# A nanobody against a TfoX-like protein

An arginine, with its long arm and positively charged tip, sits on a strand of our target, a TfoX-like protein from Roseobacteraceae. The rest of the site combines strands and loops rich in methionines, glycines and aromatic rings. All structures here are modelled, and every verdict on binding is a computed prediction, never a measurement.

Here is the target: MALGDSDIAFALELFEPLGDLTTRRMFGGMAIYHQGVIFALLRSDATLLLKAEGDFRARLEADGWDRWTHTRKNGTETSMPYYIIPSEVLDDPESASDLARASLDSR

And here is the starting nanobody: EVKLVESGGGLVQPGGSLRLSCAASGSVDFLYLMGWYRQTPGKQRDLVADIKSGGSTDYGDSVKGRFTISRDNTKNTVYLQMNSLKPEDTAVYYCYGLDIFANEYWGQGTQVTVSS

Numbering runs sequentially along each chain, not by an antibody scheme. That arginine is target R72, and the binder's CDRs and framework both meet it. Each trial changes the incumbent, the best design so far. Changed residues are always the binder's, and the partners they touch are the target's.

## Trial 1: D29Y/F101R

D29 in CDR1 forms a salt bridge with R24. F101 in CDR3 lies against M26, G28, G29, M30, L41 and R43.

The predicted effect is strongly negative, with no reliable pose. Removing an ion pair and pushing charge into a largely nonpolar patch could each be responsible.

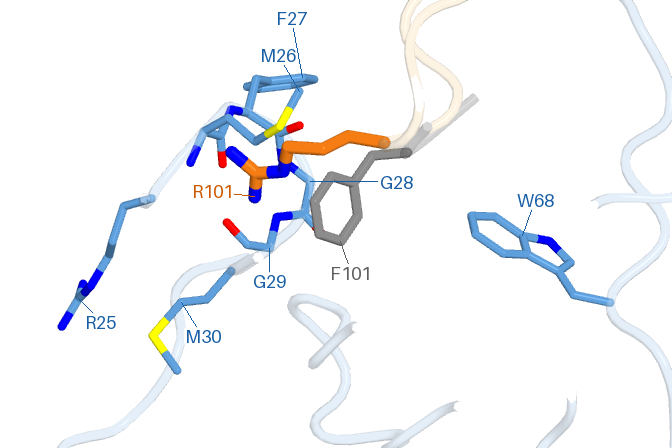
F101R, laid onto the earlier pose near target M26, G28 and M30, with the old side chain gray, the new one orange and target residues blue. Only one of the repeated predictions is pictured each time, with dashes for its possible hydrogen bonds; the text goes by what most predictions agree on, which may be fewer bonds.

## Trial 2: D50W/E104D

D50 in CDR2 pairs its charge with R72. E104 in CDR3 rests on R72 and K73 and hydrogen-bonds to the K73 backbone.

Predicted affinity is lower. W50 still touches R72 but cannot balance its charge, and the shorter D104 bonds to H70 instead. Weaker anchoring at this basic stretch is a likely cause.

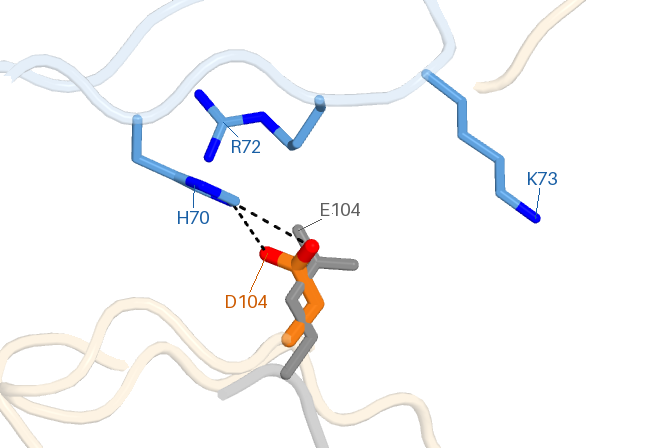
E104D beside target H70, R72 and K73.

## Trial 3: F30G/I100L

F30 in CDR1 covers R24 and M26, while I100 in CDR3 leans on L41.

The variant is inferior by the score. G30 only grazes the old partners, and L100 brushes L41 and its neighbors. Losing an entire ring seems costlier than exchanging isomers, though the trial cannot separate them.

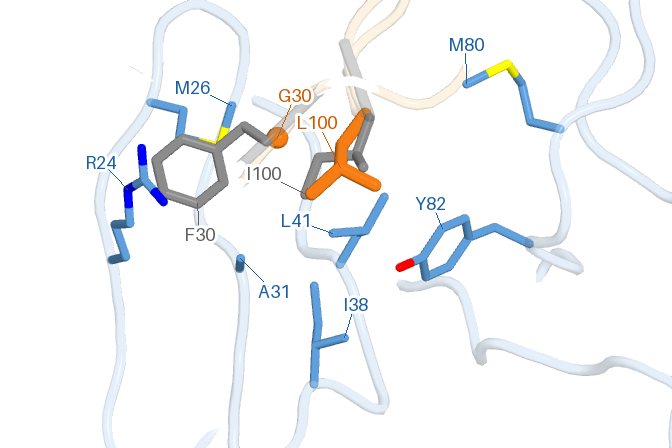
I100L and F30G with target R24, M26, L41 and Y82.

## Trial 4: I100S/F101Y

These CDR3 neighbors share L41, and F101 also spans the stretch from M26 to M30.

The pair is predicted to be very harmful, and the complex becomes uncertain. Both changes add hydroxyls, which may lack partners on this greasy surface.

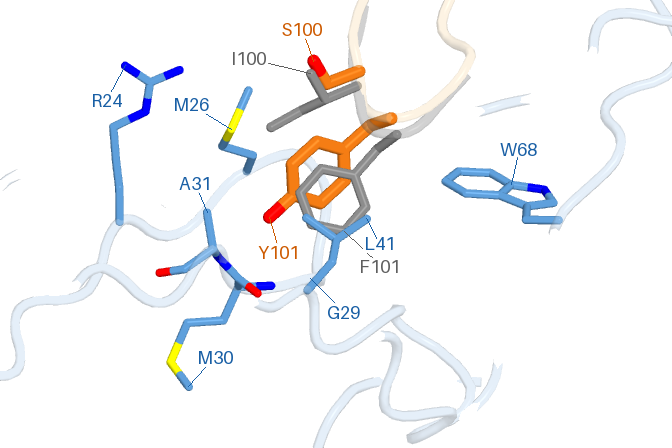
F101Y and I100S near target M26, M30 and L41.

## Trial 5: L33V/E104L

L33 in CDR1 and E104 both press against R72, and E104 also holds K73.

Predicted affinity is much lower. Neither replacement keeps a steady contact, and binder Y37 and Y96 let go of R72 too. Valine may be too short, and leucine offers no side-chain hydrogen bond or charge.

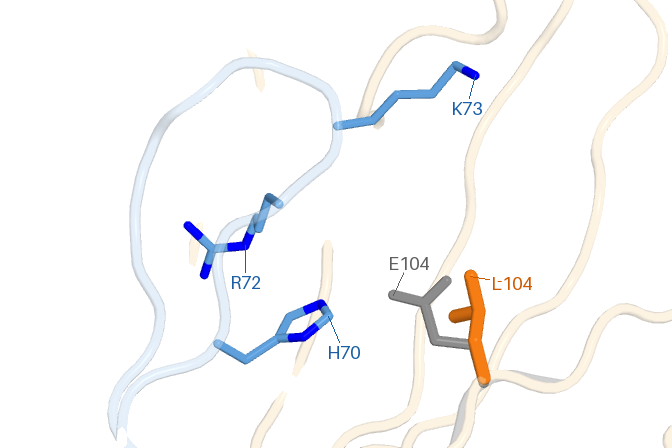
E104L near target H70, R72 and K73.

## Trial 6: L33E/K52G

L33 lies against R72, while K52 in CDR2 just skims S79.

The predicted effect is negative. Yet E33 gains a salt bridge to R72 and a hydrogen bond to T78. G52 has no lasting contact, and binder L98 leaves T78. Perhaps the new bonds fail to repay the lost packing and the cost of shedding water.

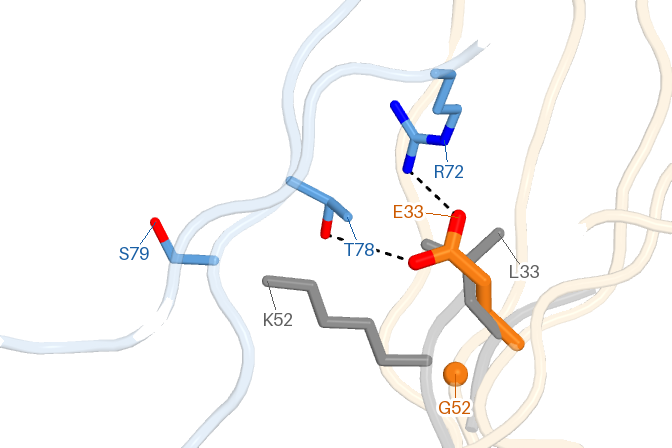
L33E and K52G with target R72, T78 and S79.

## Trial 7: L33W/A102D

L33 touches R72, and the small A102 in CDR3 nestles against W68 and H70.

This variant is far inferior by the score and has no dependable pose. Tryptophan may crowd the interface, but without contacts to inspect we cannot assign blame.

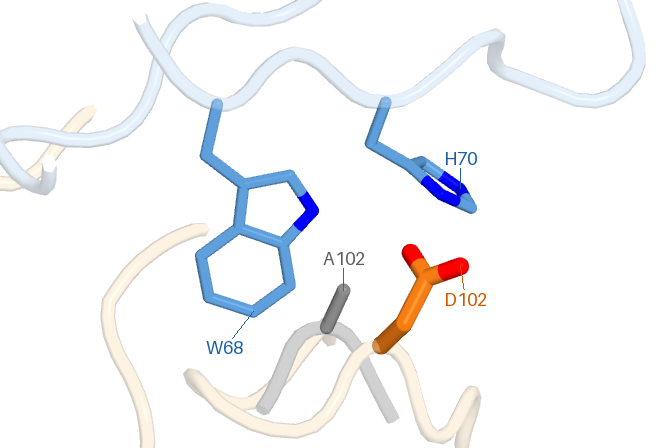
A102D beside target W68 and H70.

## Trial 8: Y32W/L33M/L98F

Y32 in CDR1 bonds to the S79 backbone and rests on M80 and P81. L33 meets R72, and L98 in CDR3 meets H70, T78 and M80.

The set is predicted to be harmful. W32 touches T78 and M80 but gives up the backbone bond and P81. M33 makes only glancing contact, while F98 keeps the same partners. Added bulk may disturb the fit, since binder F101 also loses R43.

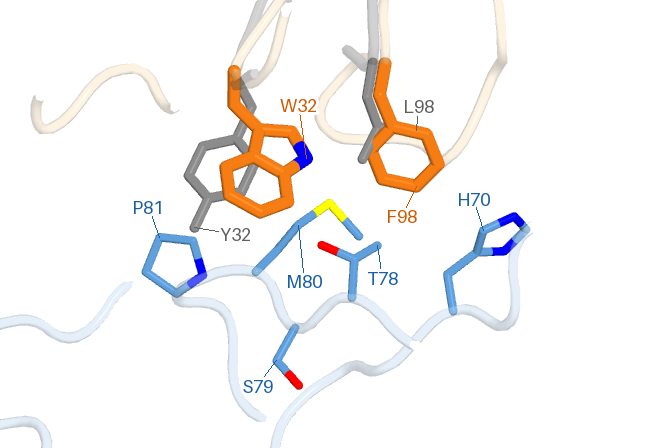
Y32W and L98F along target H70, T78, M80 and P81.

## Trial 9: L33T/I100F/E104G

L33 and E104 contact R72, E104 also holds K73, and I100 sits on L41.

Predicted affinity is far lower, and no convincing pose emerges. Trimming side chains around R72 while enlarging the one at L41 could spoil both regions.

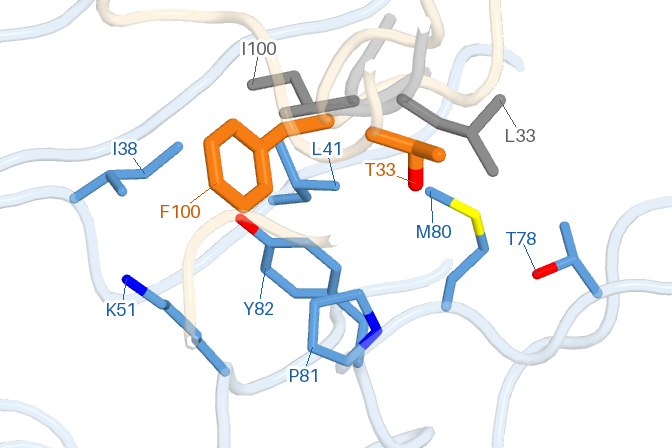
I100F and L33T near target L41, T78, M80 and Y82.

## Trial 10: D29E/E104K

D29 is paired with R24, and E104 lies along R72 and K73.

The result is inferior by the score. E29 preserves the salt bridge, but K104 moves to H70, and binder Y37 loses its bond to R72. Reversing a charge beside two basic residues is the likelier culprit.

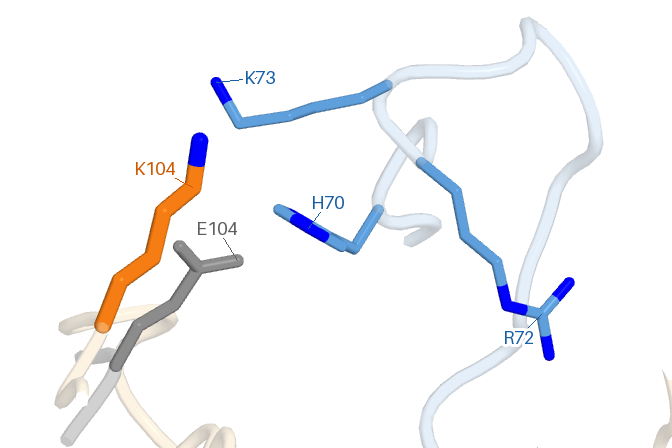
E104K near target H70, R72 and K73.

## Trial 11: Y96S/A102D

Y96, at the base of CDR3, lies against R72. A102 touches W68 and H70.

The pair is predicted to be helpful and becomes the incumbent. D102 stays on W68 and adds a hydrogen bond to H70, while S96 makes no steady contact. The framework contacts shift: binder Y37 gains K73 but loses its R72 bond, and binder D46 bonds to N74. The H70 bond and extra room near R72 may both contribute. Since A102D also appeared in trial 7, suspicion there now leans toward L33W.

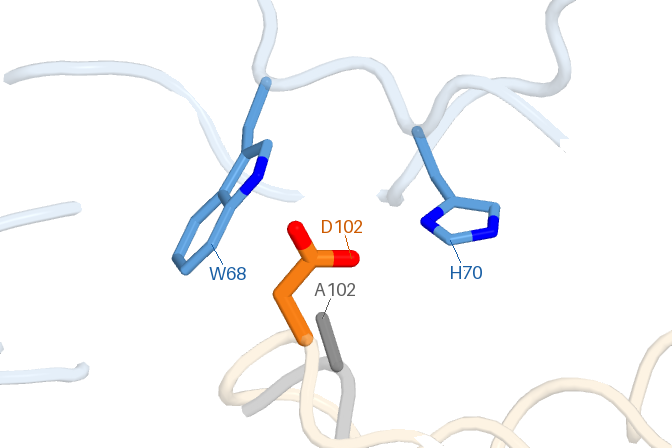
A102D with target W68 and H70.

## Trial 12: D29A/L98D/N103D

D29 pairs with R24, and L98 now touches H70 and M80. N103 in CDR3 rests on F27 and bonds to its backbone.

The predicted effect is severely negative, leaving no trustworthy pose. Plausibly, the lost salt bridge combines with too many acids in CDR3, one replacing a hydrophobic contact.

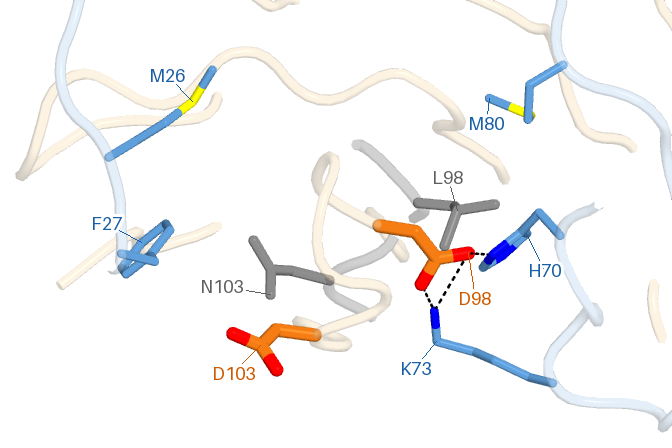
L98D and N103D near target F27, H70 and M80.

## Trial 13: Y32R/D102Y/Y105L

Y32 covers M80 and P81, and D102 engages W68 and H70. Y105 in CDR3 has no regular partner.

These changes are predicted to be highly harmful, and the pose is unresolved. Arginine may suit the nonpolar patch poorly, and tyrosine may not fit where small residues did.

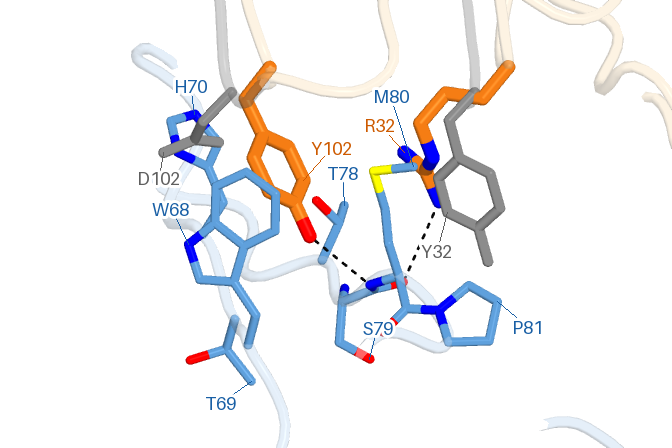
D102Y and Y32R near target W68, H70, M80 and P81.

## Trial 14: I100Q/D102S

I100 now touches both L41 and Y82, while D102 sits on W68 and bonds to H70.

Predicted affinity is sharply lower. S102 retains both partners, and Q100 bonds to K51 and Y82 but leaves L41. Several framework contacts vanish, and binder K52 approaches the like-charged R67. New hydrogen bonds apparently cannot make up for these costs.

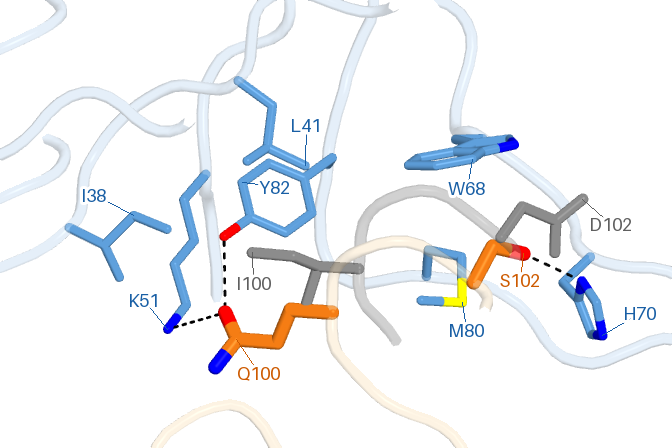
I100Q and D102S with target L41, K51, H70 and Y82.

## Trial 15: Y32I/L98I/I100L

Y32 rests on M80 and P81, L98 on H70 and M80, and I100 on L41 and Y82.

The variant is superior by the score and takes over as incumbent. I32 adds W68 and Y82 to the old partners, I98 keeps only H70, and L100 keeps L41 and Y82. Binder L33 and K52 settle onto M80. A closer hydrophobic fit is the likely gain, though no single change earns the credit. The presence of I100L here points toward F30G as the trouble in trial 3.

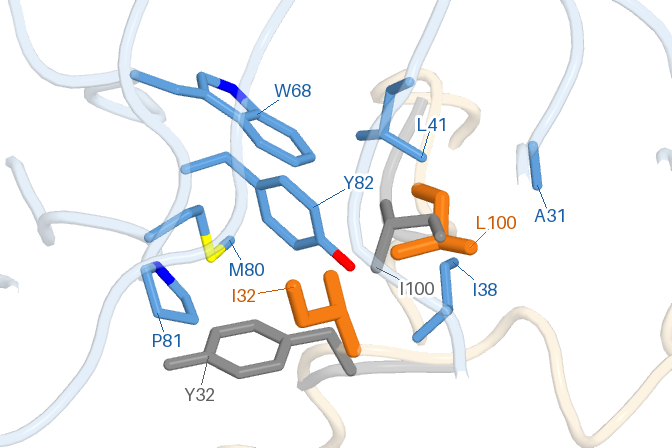
I100L and Y32I among target L41, W68, M80 and Y82.

## Trial 16: S27L/F101R/E104D

Binder S27 in CDR1 grazes R24. F101 covers M26, G28 through A31 and L41, and E104 now forms a salt bridge with K73.

The predicted effect is heavily negative. The pose shifts, with binder L27 meeting target F27 and D104 engaging H70, R72 and K73. But R101 retains only G28, and binder I32 slips off P81 and Y82. Losing the aromatic anchor probably outweighs the new contacts.

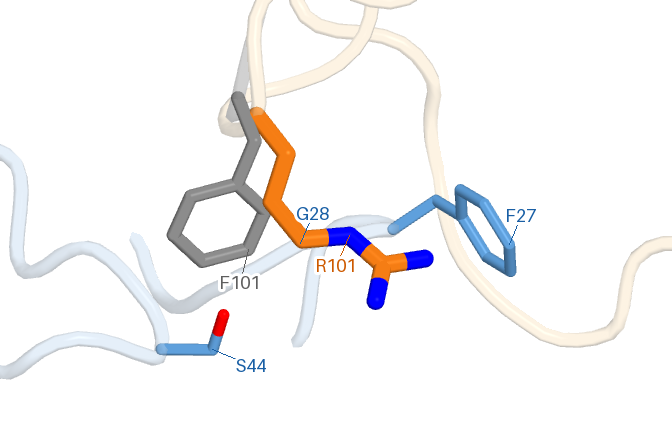
F101R, with the old binder laid onto the new pose, near target F27, G28 and S44.

## Trial 17: D58W/D99F/L100M

D58 in CDR2 forms a salt bridge with R72. D99 in CDR3 lightly touches M26 and W68, and L100 sits on L41 and Y82.

The variant is greatly inferior by the score, with no credible pose. Replacing two acids with bulky rings may sacrifice both charge pairing and fit.

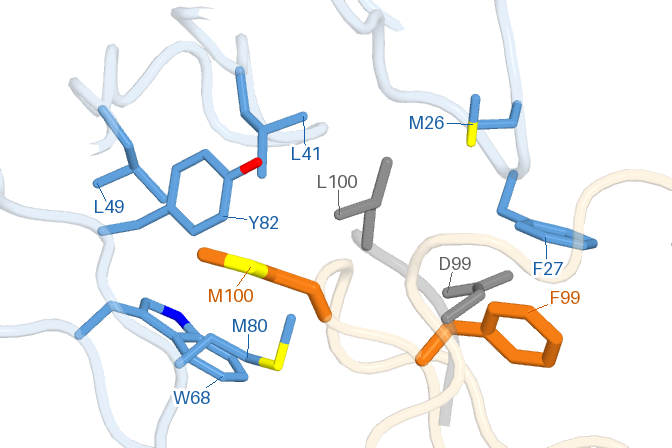
L100M and D99F near target M26, L41, W68 and Y82.

## What this target wants

The best design comes from trial 15 and carries Y32I/Y96S/L98I/I100L/A102D. Its modelled interface is confident, and its predicted affinity is far higher than at the start.

Its sequence is: EVKLVESGGGLVQPGGSLRLSCAASGSVDFLILMGWYRQTPGKQRDLVADIKSGGSTDYGDSVKGRFTISRDNTKNTVYLQMNSLKPEDTAVYYCSGIDLFDNEYWGQGTQVTVSS

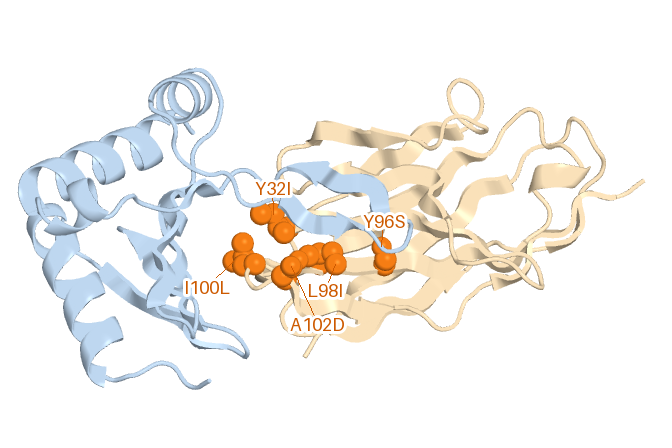
The final complex, with the target pale blue, the binder pale orange and side chains that differ from the start as orange spheres.

Because changes always come in groups, the lessons for individual positions are inferences. The predictions favor a hydrophobic center: binder F101 over the target's M26 to A31 stretch, F30 on R24 and M26, and branched aliphatic residues at binder 32, 33, 98 and 100, facing L41, W68, H70, M80 and Y82.

Around that center, they favor acids opposite the target's bases: binder D29 at R24, D50 and D58 at R72, and E104 at K73. They also favor binder D102 bonding to H70, together with a small residue at 96, and N103 holding the F27 backbone.

The predictions disfavor replacing binder F101 or E104, putting polar residues at 100, and adding large rings at 33, 50, 58 or 102. An extra salt bridge or hydrogen bond is no guarantee of higher predicted affinity when packing is lost along the way.